# Shaping a minibinder against a family 1 glycosyltransferase

The target is a glycosyltransferase family 1 protein from Verrucomicrobiota, and the sequence shown may be one domain of it. The site spans several helices and adjoining loops, mixing nonpolar surface with polar and charged groups.

Target sequence: MKFTTIGQWYWGGSVEVDGKFLDLSKKFAFEQYVDLPMRVPDARFELAMNLPRSDPERKRLARQGWQLVDPHHVARTPAKYRRYIAGALAEFTAIKGVDVMWRTGWLSDRAAAFLASGRPVITEATGAGKYLPRESGFHFVAGLDEAAAAVERVIADWPRRSRLARKCAVEVFDAPKNLRRILDF

Starting binder, 65 residues: MTIRELFRDILDGLERGDLEIVADRVQALGEEFPGDPDAQLVVNSVSFLFWRRGDMEYLPIYLNN

A model of the two together, with the target as the first chain:
């Protein structure tokens, strides 16, 4: 029962916003979830993250029960990417790159691919849930206890939550409808 | 091309079934307007359509940032 995500652990080294660097915010976001594999031992937690092989974070995350894989190995081609997503029950991520996207009902490319494949998305709460269907494929969480509970809910009721994820993708990602609305048709 | 011209080309291409121009304009949209919320929604909406059709060569290789 695999939960995964794909991304960068040290988001490009740093993020510049109005001349300030915010690199530590992404690492901090995952820090509060680092014990998640120990909280849900029946699940496997995987990170397709581009960490250097000598990075001591690899040993630390492994001791906490995280499995690391090379994102270029598992997502280099569209076919590999599709197989990698299909090998998981759901996405789990704490990477904040989705905050801007929620204000318009937009989902990250990664979240859309998981939902379209019938895989729920467990992610950090941002208030964006008010723009989505009431029973969406999303499980918004704040902190370790809620994340563990969301993982358990996905496992316990996966067939229904898989159907809701696909339905959410169909409702949100209707390209002609979205384009007509943006163009004021 | 302006963002609205890209949106128009994508919609017109979708309506007439010209997936090559759709893919080309979606790629341009993602490269030229990566932070625009409407651009991001359109990129994801077209990616979902390609995913459903099985047109995998048009899907972007996703490495999250």
């Amino acid at each position: 029962m695999k939960f995964t995500t794909i991304g960068q652990w040290y988001w490009g080294g740093s993020v510049e916003v109005d001349g300030k660097f915010l690199d530590l915010s992404k690492k901090f976001a995952f820090e509060q979830y680092v014990d998640l594999p120990m909280r849900v031992p029946d699940a496997r937690f995987e990170l397709a993250m581009n960490l250097p092989r000598s990075d001591p974070e690899r040993k630390r995350l492994a001791r906490q029960g995280w499995q690391l894989v090379d994102p270029h190995h598992v997502a280099r081609t569209p076919a590999k990417y599709r197989r990698y997503i299909a090998g998981a029950l759901a996405e789990f991520t704490a990477i904040k790159g989705v905050d801007v996207m929620w204000r318009t009902g937009w989902l990250s490319d990664r979240a859309a691919a998981f939902l379209a494949s019938g895989r729920p998305v467990i992610t950090e709460a941002t208030g964006a849930g008010k723009y989505l269907p009431r029973e969406s494929g999303f499980h918004f969480v704040a902190g370790l206890d809620e994340a563990a509970a969301a993982v358990e809910r996905v496992i316990a009721d996966w067939p229904r939550r898989s159907r809701l994820a696909r339905k959410c993708a169909v409702e949100v990602f209707d390209a002609p409808k979205n384009l007509r609305r943006i163009l004021d048709f | 091309m302006t963002i609205r011209e890209l949106f128009r080309d994508i919609l017109d291409g979708l309506e007439r079934g010209d997936l090559e121009i759709v893919a080309d304009r979606v790629q341009a949209l993602g490269e030229e307007f990566p932070g625009d919320p409407d651009a991001q929604l359109v990129v994801n909406s077209v990616s979902f359509l390609f995913w459903r059709r099985g047109d995998m060569e048009y899907l972007p290789i996703y490495l999250n940032n």

At the start, binder helix 1 lies against the target's C-terminal stretch around L179 and L183. Helix 3 runs past target W106, F173 and A116, while helix 4 sits near target P78. All structures and outcomes here are computed predictions of interface quality, with no experiments behind them. Each design is made from, and compared with, the best so far, called the reference.

## 1. R8D

What does reversing a charge on binder helix 1 do?

Prediction: R8D ranks about level with the reference. The arginine rests against target F185, whereas aspartate only grazes target L183, and binder Y62 loses its packing with target Y81. Neither lost contact seems decisive. The starting design remains the reference.

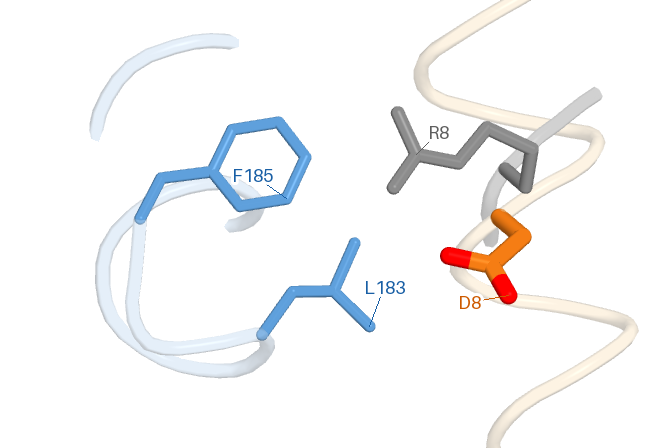
R8D near target L183 and F185, with the old side chain in gray, the new one in orange and target residues in blue. Throughout, dashed lines are the polar contacts of just the one model drawn; the description keeps to bonds found in a majority of the models.

## 2. F48V

How does valine compare with phenylalanine on binder helix 3?

Prediction: With F48V, the modelled interaction gets stronger. Phenylalanine touches target A116, A169, V170 and F173, while valine keeps F173 and picks up A112. Binder W51 gains a hydrogen bond to the backbone of target A113, though binder Y62 loses packing with target D109. The smaller side chain may let the helix settle more comfortably. This design becomes the reference.

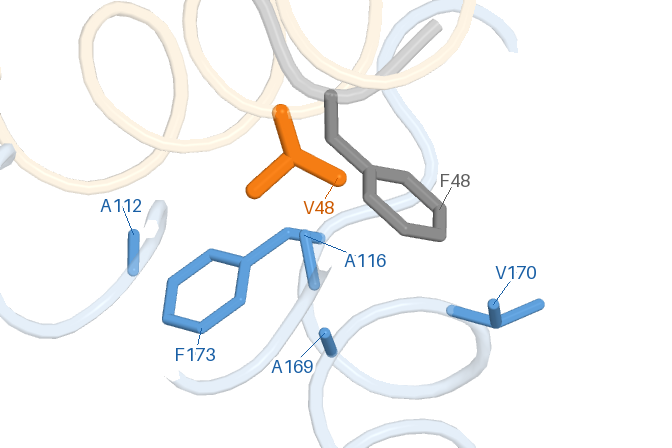
F48V with target A112, A116, A169, V170 and F173.

## 3. R52Q

What if binder R52, on the same helix, becomes neutral?

Prediction: R52Q leaves the ranking essentially unchanged. Arginine only brushes target V170, and glutamine forms a hydrogen bond to the backbone of target A116. That bond may simply replace one with water. The mutation is not kept.

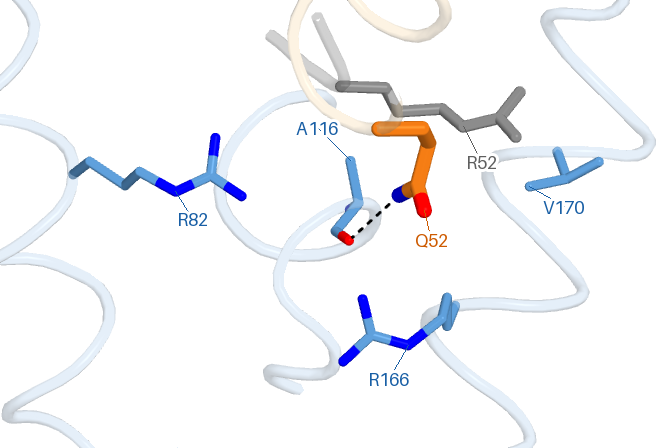
R52Q with target R82, A116, R166 and V170.

## 4. Q40R

Does a positive charge early in binder helix 3 matter?

Prediction: Q40R is computed to be about neutral. Both side chains lie against target W106, and arginine adds a salt bridge to target D109. Meanwhile, binder W51 loses its hydrogen bond to target A113, so the changes may offset each other. The reference stands.

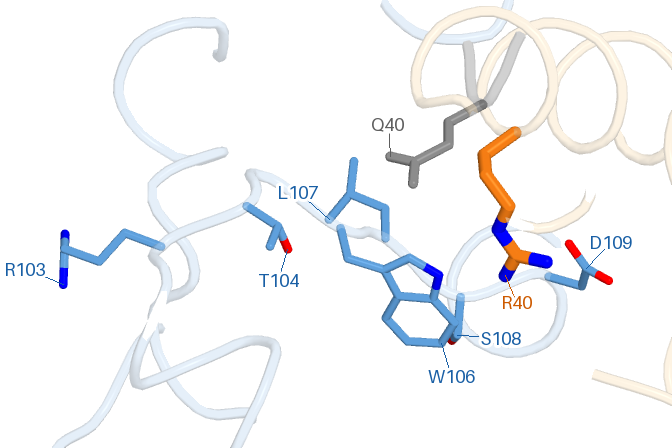
Q40R beside target W106, L107, S108 and D109.

## 5. L41V

What follows from shortening binder L41 while keeping it nonpolar?

Prediction: L41V ranks alongside the reference, which is retained. From helix 3, leucine reaches target F173 and N178, while valine reaches only N178. The F173 contact from this position appears dispensable, perhaps because other binder residues also cover that ring.

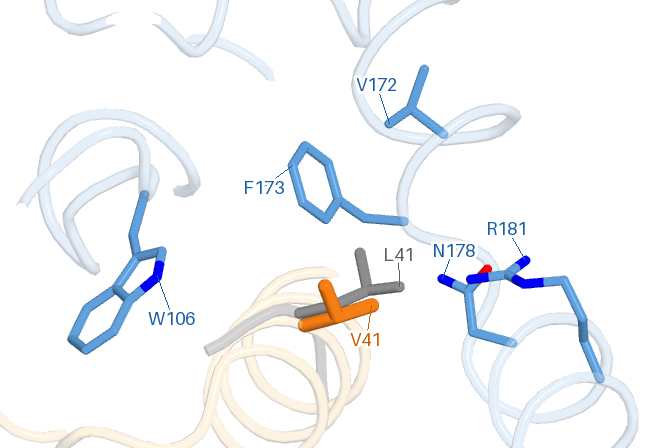
L41V with target W106, F173 and N178.

## 6. L41S/W51F

How does helix 3 fare with serine at position 41 and phenylalanine at 51?

Prediction: L41S/W51F brings a predicted loss and is dropped. Serine gives up target F173 and scarcely reaches N178. Phenylalanine still meets target R82, I85 and A113, but lacks tryptophan's packing with Y81 and A116 and its hydrogen bonds with R82, A113 and S117. Binder L11 also loses contact with target L183. Reduced nonpolar coverage and lost hydrogen bonds are plausible causes, but neither mutation can be singled out.

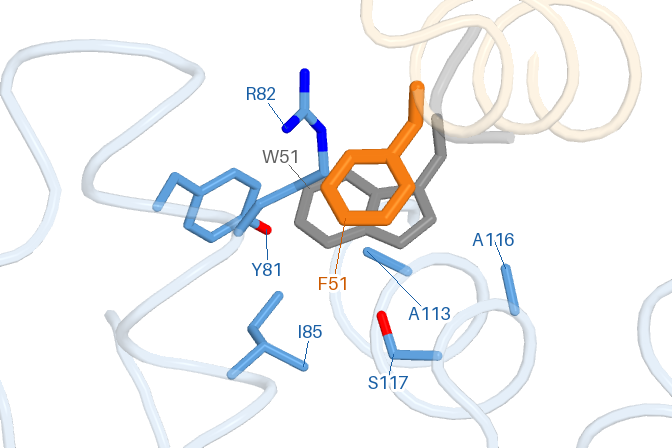
W51F with target Y81, R82, I85, A113, A116 and S117.

## 7. L14Y

What does an aromatic ring do in place of binder L14?

Prediction: L14Y makes no appreciable difference to the ranking. Leucine and tyrosine both sit against target P176, so the larger ring and its hydroxyl find no new partner from helix 1. The reference keeps leucine.

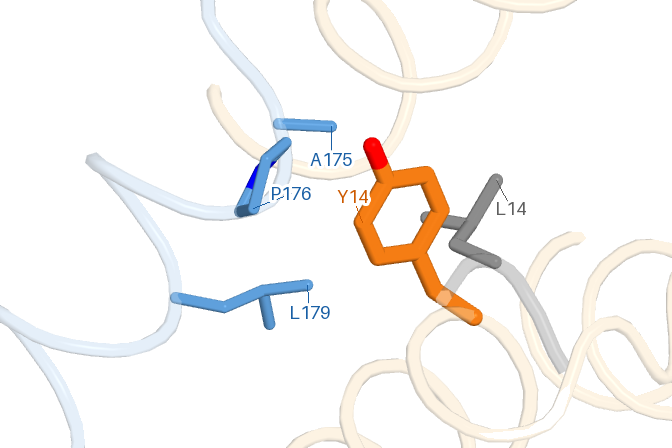
L14Y near target A175, P176 and L179.

## 8. S45N

What happens when binder S45, midway along helix 3, becomes asparagine?

Prediction: S45N makes the modelled interaction much weaker. Serine fits against target F173 and A175 and hydrogen-bonds to N178. Asparagine retains these contacts, also touches target D174, and adds hydrogen bonds to the backbone of D174 and A175. Binder L41, however, loses target F173.

The contacts alone do not explain so large a drop. One possibility is that the amide crowds a spot sized for serine, costing more than its hydrogen bonds return. Serine stays.

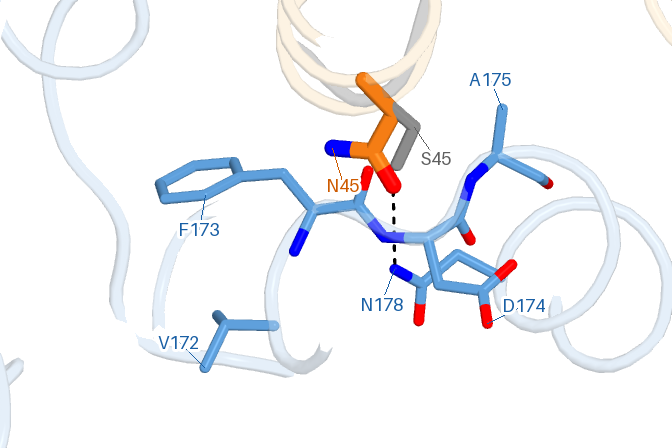
S45N with target F173, D174, A175 and N178.

## 9. W51K

How does a flexible, charged side chain compare with binder W51?

Prediction: W51K ranks lower and is not carried forward. Tryptophan spans target Y81, R82, I85, A113 and A116, whereas lysine touches only A116 and S117 and makes none of the former hydrogen bonds. Binder N44 gains target D109 and A112, binder V48 trades target A112 for A116, and binder M56 loses target P78. A slender chain probably cannot bridge these target helices as the broad indole ring does.

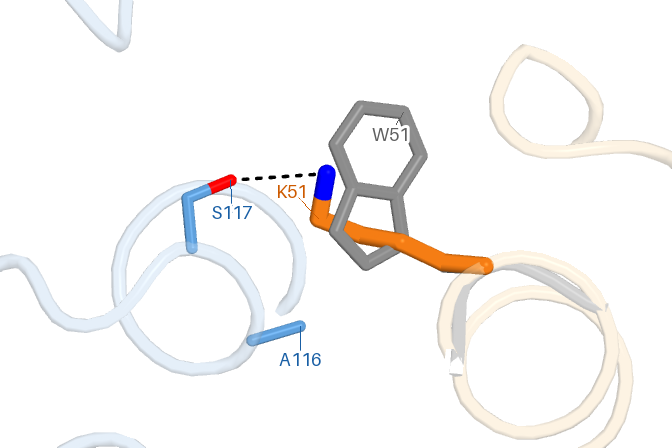
W51K near target A116 and S117, with the old binder laid onto the new pose.

## 10. N64R

What is the effect of arginine in the binder's C-terminal loop?

Prediction: N64R yields neither a predicted gain nor a loss. Asparagine makes only glancing contact with target Q8, and arginine finds no lasting partner. This position seems too peripheral to count for much, and the reference is unchanged.

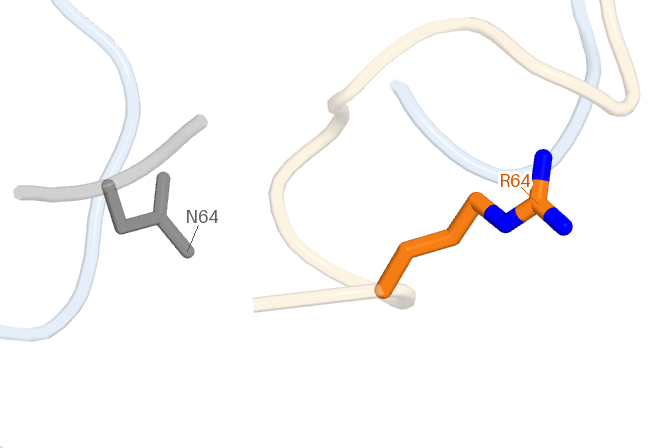
N64R, with the old binder laid onto the new pose and no target residue close enough to draw.

## 11. Y62F

Does the hydroxyl of binder Y62, on helix 4, matter?

Prediction: Y62F ranks about the same and is set aside. Tyrosine skims target D109, while phenylalanine skims target Y81, suggesting that the hydroxyl contributes little here. Binder W51 loses its hydrogen bond to target A113 at no evident cost.

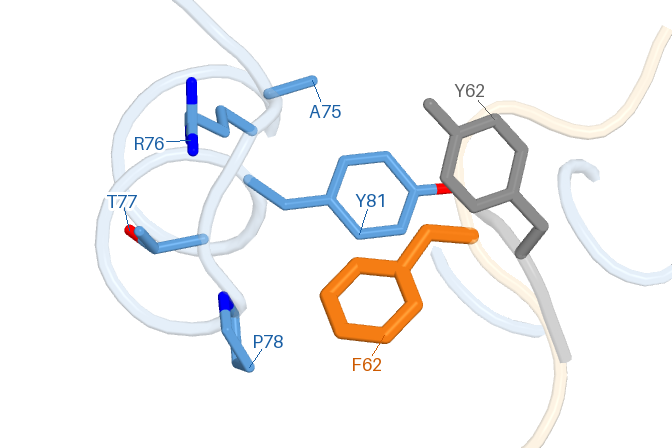
Y62F near target T77, P78 and Y81, with the old binder overlaid on the new pose.

## 12. M56F

What if phenylalanine replaces methionine on binder helix 4?

Prediction: With M56F, the modelled interaction holds steady. The ring keeps methionine's contact with target P78 and adds R82, but the backbone hydrogen bond between binder W51 and target R82 disappears. This may be an even trade. Methionine remains in the reference.

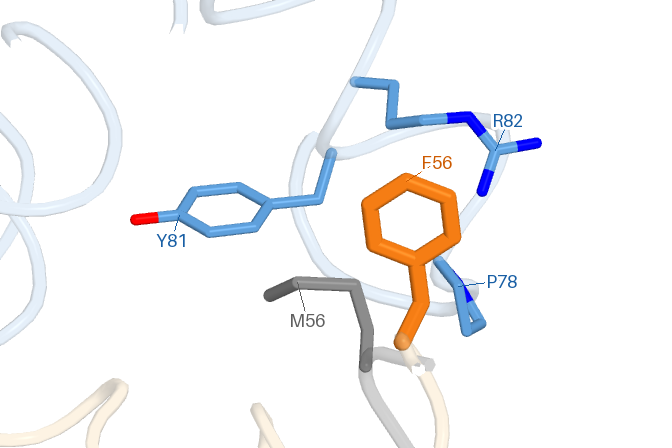
M56F with target P78, Y81 and R82.

## 13. S47L

How does leucine compare with serine at binder position 47?

Prediction: S47L is computed to be favorable and joins the reference. Its own contacts from helix 3 are light: serine grazes target D109, and leucine grazes D109 and A113. Elsewhere, binder V48 gains target A116, binder M56 gains target R82, and binder I61 gains target P78, although binder W51 loses its bond to target A113. The benefit may come from better seating of helices 3 and 4.

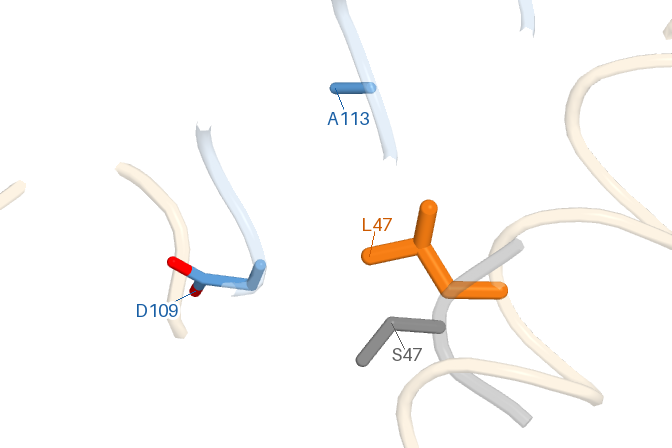
S47L beside target D109 and A113.

## 14. R52D

What does a negative charge do at binder position 52?

Prediction: R52D gives a predicted gain and is carried forward. In the reference, arginine lies against target V170; aspartate instead forms a salt bridge with target R166. Binder L47 settles onto target D109, while binder V48 loses target A169 and binder M56 loses target R82. Since glutamine made little difference in an earlier reference, pairing with R166 probably matters more than merely removing the positive charge.

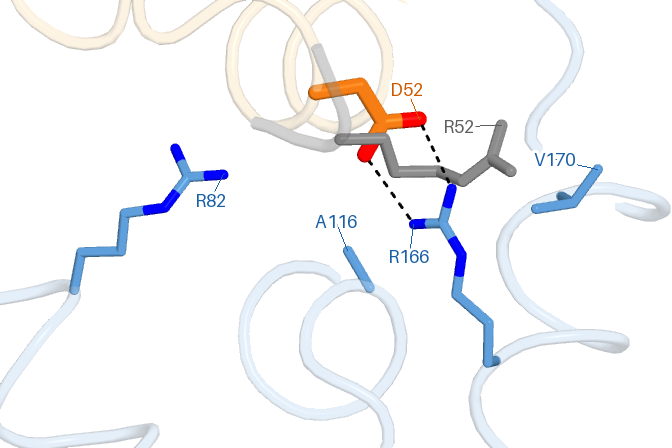
R52D with target R82, A116, R166 and V170.

## 15. L19F/P60E

What comes of changing binder helices 2 and 4 together?

Prediction: L19F/P60E ranks higher and becomes the reference. Position 19 has no stable target contact with either side chain. At position 60, proline has none either, but glutamate rests against target P78. Binder Q40 gains a hydrogen bond to the backbone of target L107, and binder M56 regains target R82. Replacing proline might relax helix 4, and phenylalanine might alter the binder's internal packing, but their contributions cannot be separated.

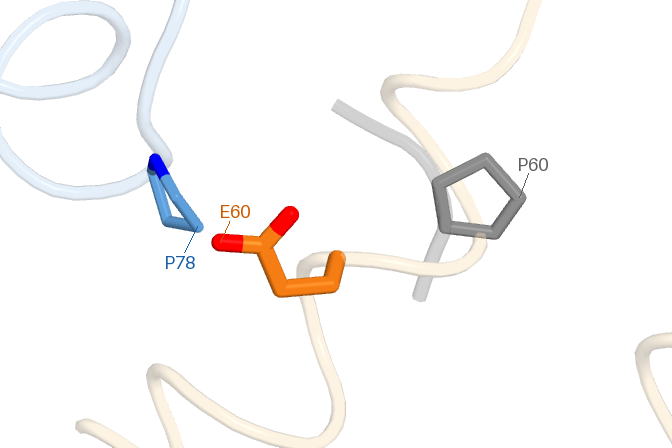
P60E near target P78, with the old binder laid onto the new pose.

## Which design ranks highest overall?

Design 15, carrying L19F/S47L/F48V/R52D/P60E, ranks far higher than the start, and its interface is predicted with confidence.

Final sequence: MTIRELFRDILDGLERGDFEIVADRVQALGEEFPGDPDAQLVVNSVLVLFWDRGDMEYLEIYLNN

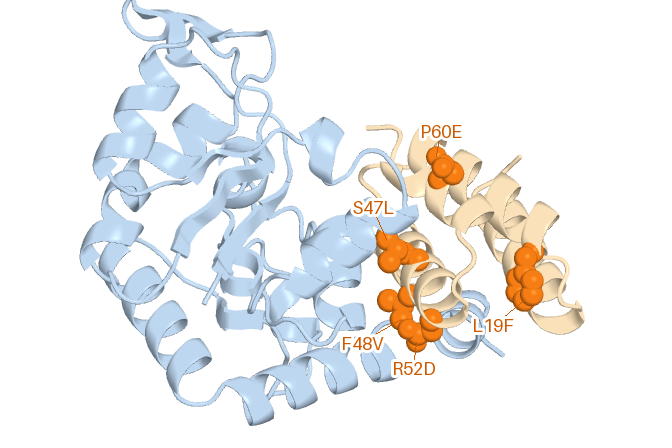
The final complex, with the target in pale blue, the binder in pale orange and side chains that differ from the start as orange spheres.

## What does this target want from a binder?

In the models, binder F7, I10 and L11 cover the nonpolar surface around target L179, while binder E15 pairs with target R180, though these positions were not varied.

On binder helix 3, the predictions favor a small serine at 45 beside target N178, leucine at 47, compact valine at 48 against target F173, broad tryptophan at 51 between target helices, and aspartate at 52 facing target R166. Helix 4 gathers around target P78, with binder E60 favored in combination with F19.

The predictions argue against asparagine at 45 above all, and also against lysine at 51 and the L41S/W51F pair. The single mutations tried at binder positions 8, 14, 40, 41, 56, 62 and 64 change little. Matching size and charge to each spot appears to matter more than adding contacts.